# Substitutions in a minibinder against a DUF559 domain

A tryptophan marks this site on a DUF559 domain-containing protein from an unclassified Phenylobacterium. It sits on a strand whose backbone is available for pairing, with helices on either side.

Target: MPRNASTAQARSLRARQTNAEAYLWAALRNRQLGGWKWRRRVGIGPFVVDFLCIEARLVIELDGAGHAERRDHDALRTAMLAAHRLRVIRFWNHVVFEGRESVCDAILAACDGERGAAPSP

Starting minibinder, 64 residues: QYRIEIERKNGLWFVAVYMEDASSSSKKKLKKNSKPIEMYGFSNEDDAKKKAKILKKLFKKLLK

Co-folded model of the target and the binder:
């Protein structure tokens, strides 16, 4: 009656099934993506954004994350973020689960374009 | 004041929202690679098209 595989499997399934925010954060944290510093759950005006990179002036929001439920307010949220000189990129949860590498590539491209540096080979 | 485009980048489909400011240097940047203020990434074109329709309806409300 070894329970090691069942315990590890349960932790792995919960990590993949709990939310896309944690899954994406695992790739963003500690400057893992191109050396850019990301922060989670940052307050900006009346809103809390999922991820913020101050240096790139870029916000990432995941649809279906616990705090981003109201789509009617997307335009107001975007206008407020633009007033703070912040751009926003939104992804659906399933897009993150199914193609985190593509999501990270898009995020990195957006960050690098902010510096004006050409991509290096 | 808002322009919505569907773009393919990095293996994903994006709905990109551009805001145009009528009163300033935004006009000077409009022709060149202006950056969208908002993008929505999808794994397929149909989902991007559906979101673009929703956003167009929302922007109609905001312009009332």
């Amino acid at each position: 009656m070894p329970r090691n595989a069942s315990t590890a499997q349960a932790r792995s399934l919960r990590a993949r099934q709990t939310n896309a925010e944690a899954y994406l954060w695992a790739a963003l944290r500690n400057r893992q993506l191109g050396g850019w510093k990301w922060r989670r759950r940052v307050g900006i005006g009346p809103f809390v954004v999922d991820f913020l990179c101050i240096e790139a002036r870029l916000v990432i929001e995941l649809d279906g994350a616990g705090h981003a439920e109201r789509r009617d307010h997307d335009a107001l949220r975007t206008a407020m973020l633009a007033a703070h000189r912040l751009r926003v990129i939104r992804f659906w949860n399933h897009v993150v689960f199914e193609g985190r590498e593509s999501v990270c590539d898009a995020i990195l491209a957006a960050c690098d374009g902010e510096r004006g540096a050409a991509p290096s080979p | 004041q808002y322009r919505i485009e569907i773009e393919r980048k990095n293996g994903l489909w994006f709905v990109a929202v551009y805001m145009e400011d009528a009163s300033s240097s935004s006009k000077k940047k409009l022709k060149k690679n202006s950056k969208p203020i908002e993008m929505y990434g999808f794994s397929n074109e149909d989902d991007a098209k559906k979101k673009a329709k929703i956003l167009k309806k929302l922007f109609k409300k905001l312009l009332k």

All structures and outcomes here are computed predictions, and none has been confirmed by experiment.

The binder's third strand pairs with the target's, making backbone hydrogen bonds from I37, M39 and G41 to target V88 and R90. Binder E38 forms a salt bridge with target R90, and binder F42 rests on the tryptophan, W92. Each mutant is built on the template, meaning the best design so far.

## 1. F14Y/Y40W

Binder F14, on the second strand, lies against target F91 and A106. Binder Y40, on the third, leans on target R90 and hydrogen bonds to it. Together the substitutions sharply lower predicted affinity, and the template stays. The mutant cannot be placed reliably on the target. A buried hydroxyl or an oversized indole could be responsible, but the two cannot be separated.

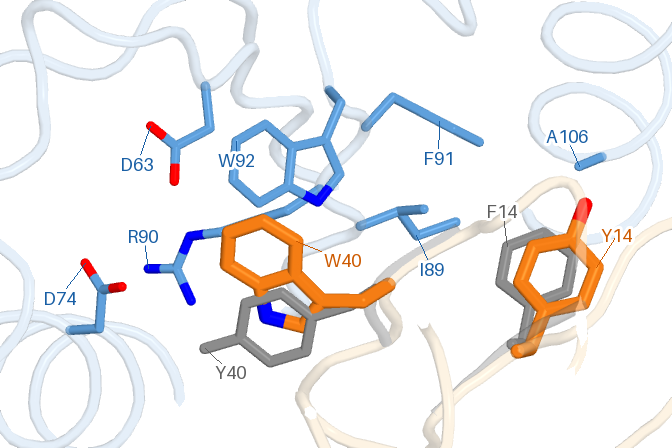
F14Y/Y40W near target I89, R90, F91, W92 and A106, with old side chains gray, new ones orange and target residues blue. These views use one predicted model apiece and draw its polar contacts as dashes; the text follows the consensus of the predictions, so the two can differ.

## 2. G11K/K51E

Binder G11 is a loop residue without a steady partner, and K51, on the second helix, grazes target D74. Judged against the template, G11K/K51E confers improved predicted binding and is carried forward.

E51 forms a salt bridge with target R71, while K11 only brushes target S102. Binder I37, Y40 and L58 also gain contacts with target A82, H67 and D72, respectively. Replacing a positive charge with a negative one near an arginine is a plausible explanation, although neither substitution is tested alone.

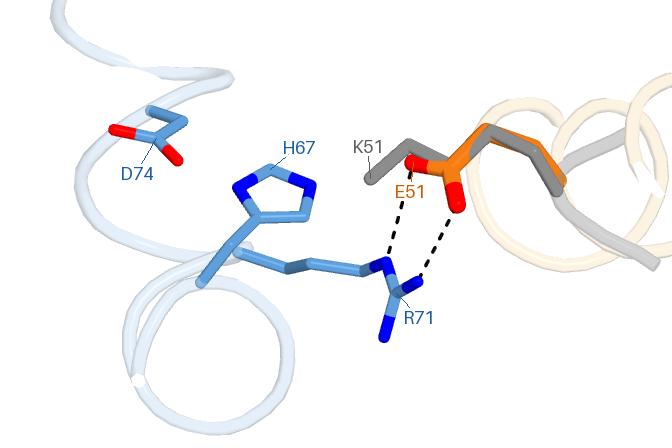
K51E with target H67, R71 and D74.

## 3. N10H/S43L

Both binder positions lie in loops: N10 rests on target D105 and A106, and S43 just reaches target V95. The predicted verdict on N10H/S43L is an improved binder, which becomes the template.

H10 keeps the asparagine's partners and shows a backbone hydrogen bond to target S102. L43 settles against target V95 and E98, perhaps covering nonpolar surface that serine is too small to bury. The gain belongs to the pair.

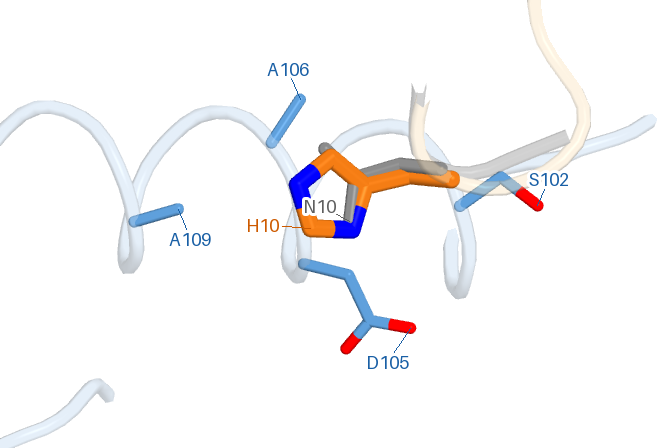
N10H with target S102, D105, A106 and A109.

## 4. M39F/L43K

Binder M39 pairs through its backbone with target V88 and R90, and binder L43 covers target V95 and E98. This mutant is classed as affinity-reducing in the prediction and is set aside.

F39 preserves the pairing and adds contacts with the target's L58, V88, I89 and A110. K43 touches target V95 but loses E98, despite their opposite charges, and binder Y40 loses a hydrogen bond to target H67. The rigid ring may shift the interface, or lysine may cover the valine less well than leucine does.

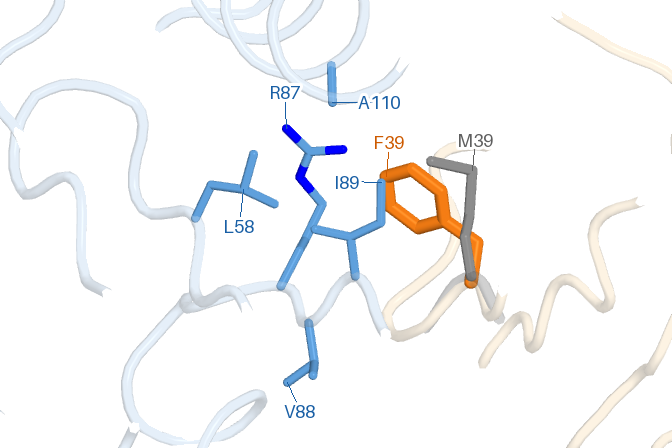
M39F with target L58, V88, I89 and A110.

## 5. K31A

Binder K31, on the first helix, has no lasting contact with the target. The predicted outcome of K31A is no change in affinity, so the template keeps its lysine. Alanine finds no partner either, as expected away from the interface.

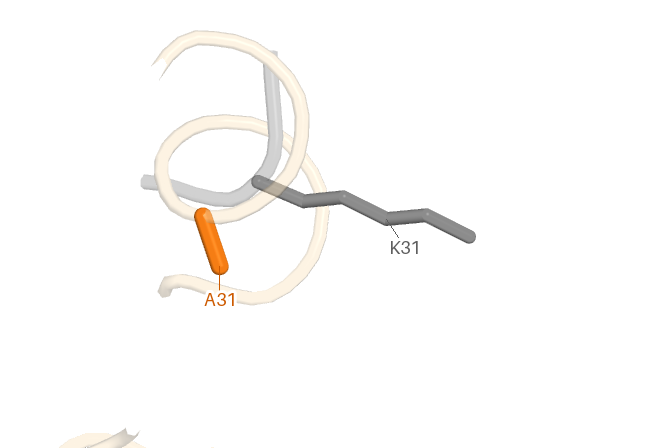
K31A, with no target residue near enough to draw.

## 6. L12F/E51D

Binder L12, on the second strand, sits against target S102 and V103. Binder E51 bridges to target R71 and hydrogen bonds to target H67. L12F/E51D makes predicted binding weaker and is dropped.

F12 additionally reaches target F91, V95 and A106, while D51 keeps the salt bridge but loses the hydrogen bond. Elsewhere, binder E38 gains a salt bridge to target R71, but binder H10, K35 and Y40 lose polar links to target S102, E114 and W92, respectively. The larger ring, the shorter acid or both seem to nudge the binder into a less favorable fit.

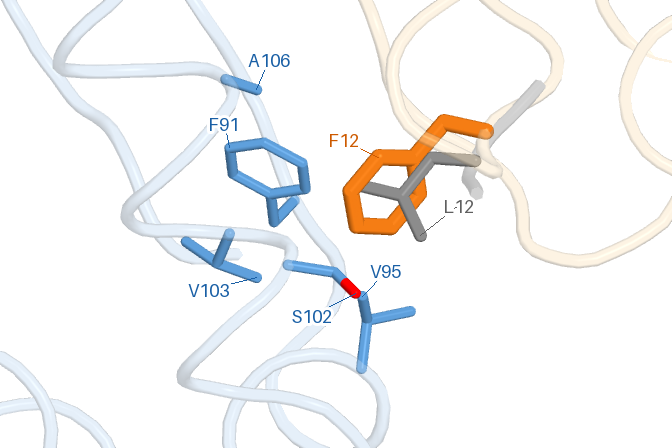
L12F with target F91, V95, S102, V103 and A106.

## 7. K35L/F59Y

Binder K35, in a loop, forms a salt bridge with target E114 and a hydrogen bond to the target backbone at G113, but also lies against positively charged target R87. Binder F59, on the second helix, contacts target A75 and T78. The substitutions leave predicted affinity essentially unchanged, and neither is kept.

L35 retains only the contact with R87, and Y59 skims the phenylalanine's partners. Binder K61 gains a salt bridge to target D72, while binder E51 loses its hydrogen bond to target H67. Relief of charge repulsion may help offset the lost polar contacts.

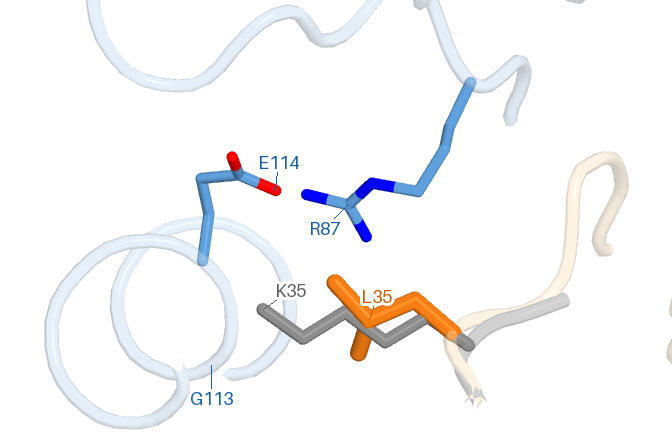
K35L with target R87, G113 and E114.

## 8. L58A

Binder L58, on the second helix, presses against target R71, D72 and A75. Compared with the template, L58A confers improved binding in the model, and the mutant becomes the new template.

Alanine hardly reaches those residues, but binder K61 now forms a salt bridge with target D72. A small side chain probably lets the binder's helix sit more comfortably against this charged stretch of the target.

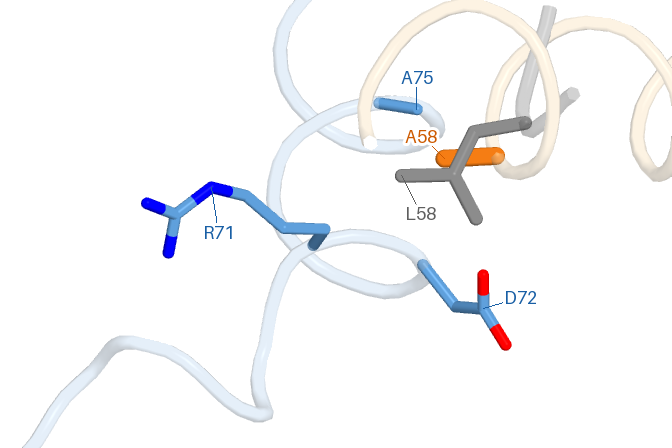
L58A with target R71, D72 and A75.

## 9. S24A

Binder S24 lies in a loop with no regular target partner. The computed verdict on S24A is an equivalent binder, and serine stays. A24 is likewise out of contact, so the hydroxyl appears to add nothing to the interface.

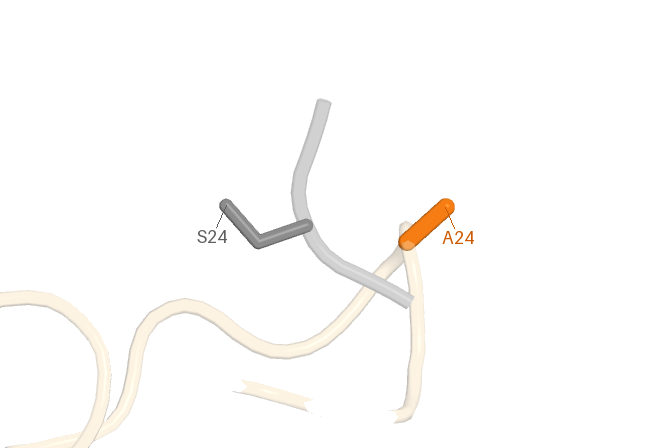
S24A, with the old binder overlaid on the new pose and no target residue close enough to show.

## 10. S26D/F59Y

Binder S26 is another loop residue off the interface, whereas F59 rests on target A75 and T78. The prediction classes this mutant as affinity-neutral, and the template stands. D26 finds no partner. Y59 keeps target A75 but slips off T78, which also loses its hydrogen bond from binder E38. These losses apparently cost little.

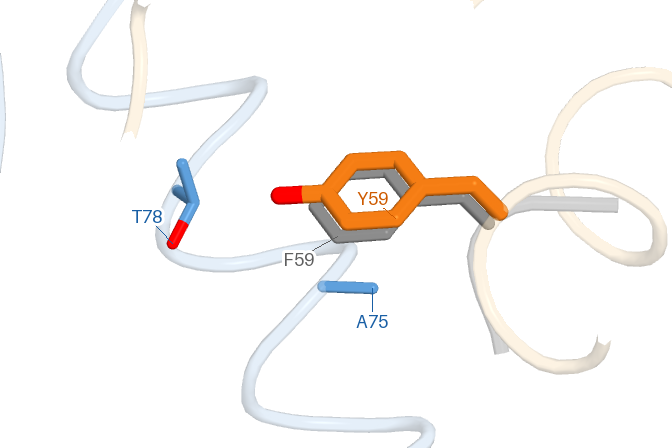
F59Y with target A75 and T78.

## 11. L12V/A58L

Binder L12 contacts target S102 and V103, and binder A58 lightly touches target R71, D72 and A75. The predicted outcome is a large loss of affinity, and the template is retained.

No dependable bound arrangement emerges, so contacts cannot explain the result. Restoring leucine reverses a favorable substitution, and the shorter, branched valine may fit poorly at position 12, but their shares are unknown.

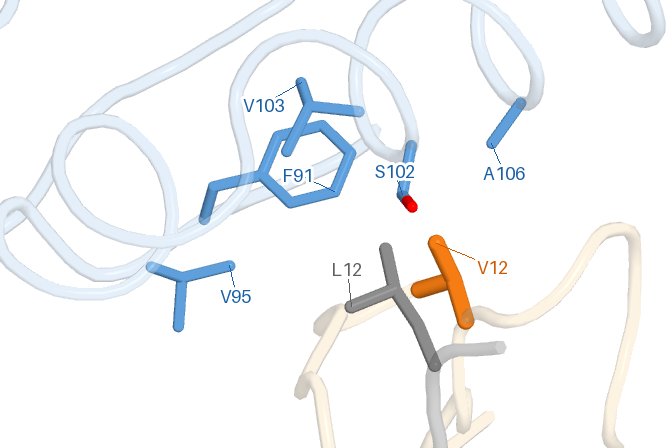
L12V with target F91, V95, S102, V103 and A106.

## 12. F59Y

Here binder F59, lying against target A75 and T78, is changed alone. F59Y makes predicted binding scarcely different and is not adopted. Tyrosine holds only target A75, and binder E38 loses its hydrogen bond to target T78 and its packing against target R90. The added hydroxyl seems tolerated without being useful.

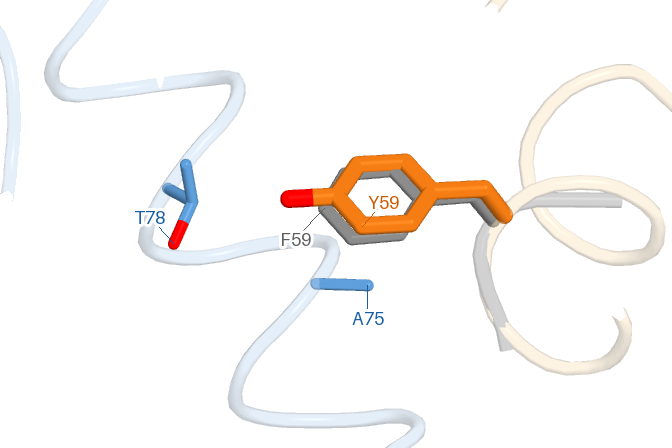
F59Y beside target A75 and T78.

## 13. R3Y/F59Y

Binder R3, on the first strand, makes no steady target contact, while F59 has its usual partners, target A75 and T78. This pair keeps modelled affinity about level, so the template stays. Y3 does not engage the target, Y59 again keeps only A75, and binder E38 again loses its hydrogen bond to T78. Position 3 probably lies outside the binding surface.

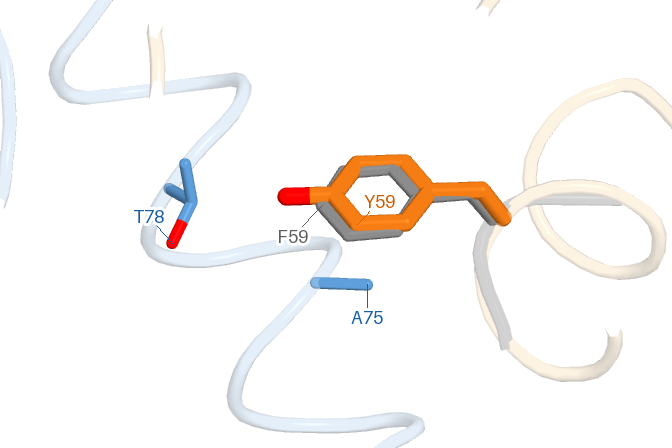
F59Y near target A75 and T78.

## 14. A22P/F59Y

Binder A22 occupies a loop clear of the interface, and F59 meets target A75 and T78. Against the template, A22P/F59Y confers no appreciable change in predicted binding and is not kept. P22 gains no contact, and the interface changes match those of F59Y alone, suggesting that the loop accommodates proline's restricted backbone.

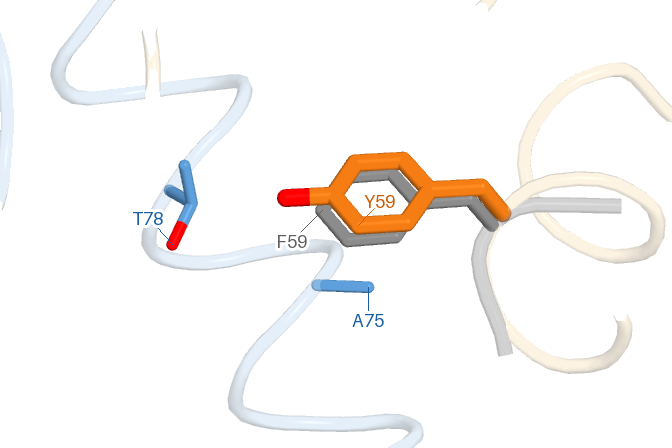
F59Y alongside target A75 and T78.

## 15. E5P/Y40N

Binder E5, on the first strand, has no stable target partner. In this template, binder Y40 hydrogen bonds to target D63 and W92 and lies against target R90, F91 and W92. The predicted verdict is an equivalent binder, and the template is unchanged.

P5 remains out of contact and N40 merely grazes target R90, against which binder E38 no longer packs. Binder D47 now touches target W92 and may partly compensate. Still, the contacts do not explain why losing the tyrosine and putting proline in a strand costs so little.

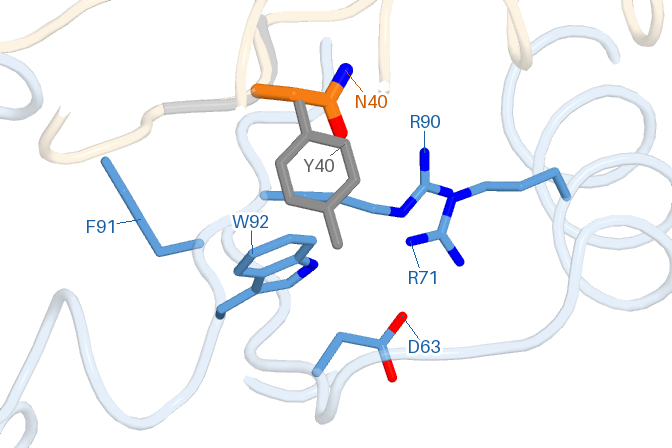
Y40N with target D63, R90, F91 and W92.

## 16. H10N/A58L

Binder H10 rests on target D105 and A106, with a backbone hydrogen bond to target S102. Binder A58 skims target R71, D72 and A75. This double reversion is computed to be affinity-reducing and is discarded.

N10 keeps all the histidine's contacts, so that hydrogen bond does not require histidine. L58 presses on target R71. The loss fits the earlier preference for alanine at position 58, although a contribution from H10N cannot be excluded.

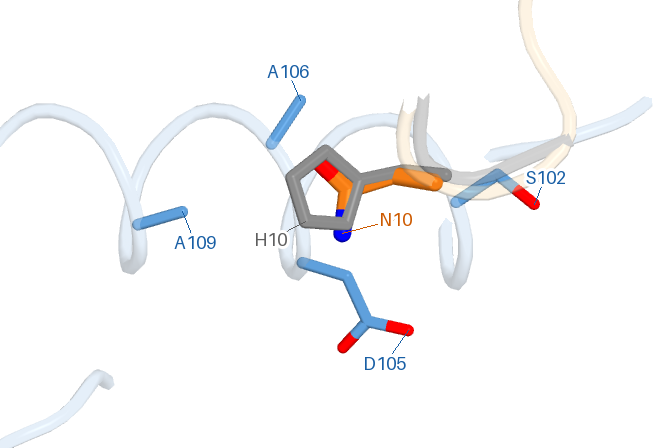
H10N with target S102, D105, A106 and A109.

## The final design and what this target wants

The best design is mutant 8, which carries N10H/G11K/S43L/K51E/L58A. It is predicted to bind far better than the starting design, and its interface is modelled with confidence.

Final sequence: QYRIEIERKHKLWFVAVYMEDASSSSKKKLKKNSKPIEMYGFLNEDDAKKEAKILKKAFKKLLK

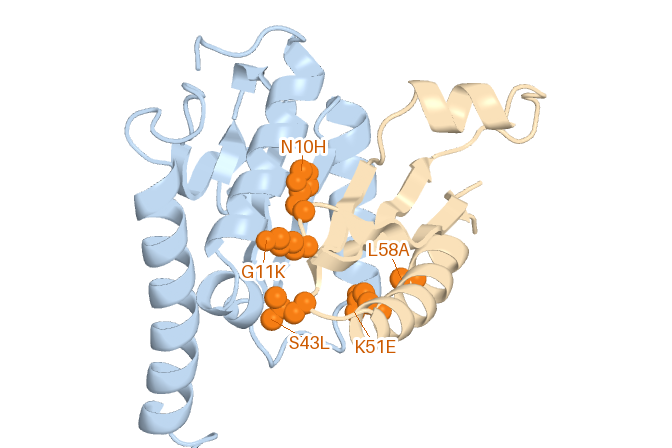
The final complex, with the target pale blue, the binder pale orange and side chains that differ from the start as orange spheres.

The predictions favor a binder that pairs its backbone at positions 37, 39 and 41 with target V88 and R90. Binder E38 supplies an acid for target R90, and binder F42 a ring for target W92, although neither is varied. On one flank, the favored binder side chains are hydrophobic: L12 against target S102 and V103, F14 against target F91 and A106, and L43 against target V95.

On the other flank, the predictions favor complementary charges along the binder's second helix: glutamate at 51 for target R71 and lysine at 61 for target D72. Between them they favor a small residue at 58, where alanine is the only improvement isolated as a single substitution. Binder position 59 accepts phenylalanine or tyrosine, and K35 and Y40 appear more replaceable than their contacts suggest.

The predictions argue against leucine at binder position 58. They also caution against larger aromatics at 12, 14, 39 and 40, valine at 12, lysine at 43 and aspartate at 51, though each of these is seen only in a double mutant. On this surface, added contacts alone are a poor guide to predicted affinity.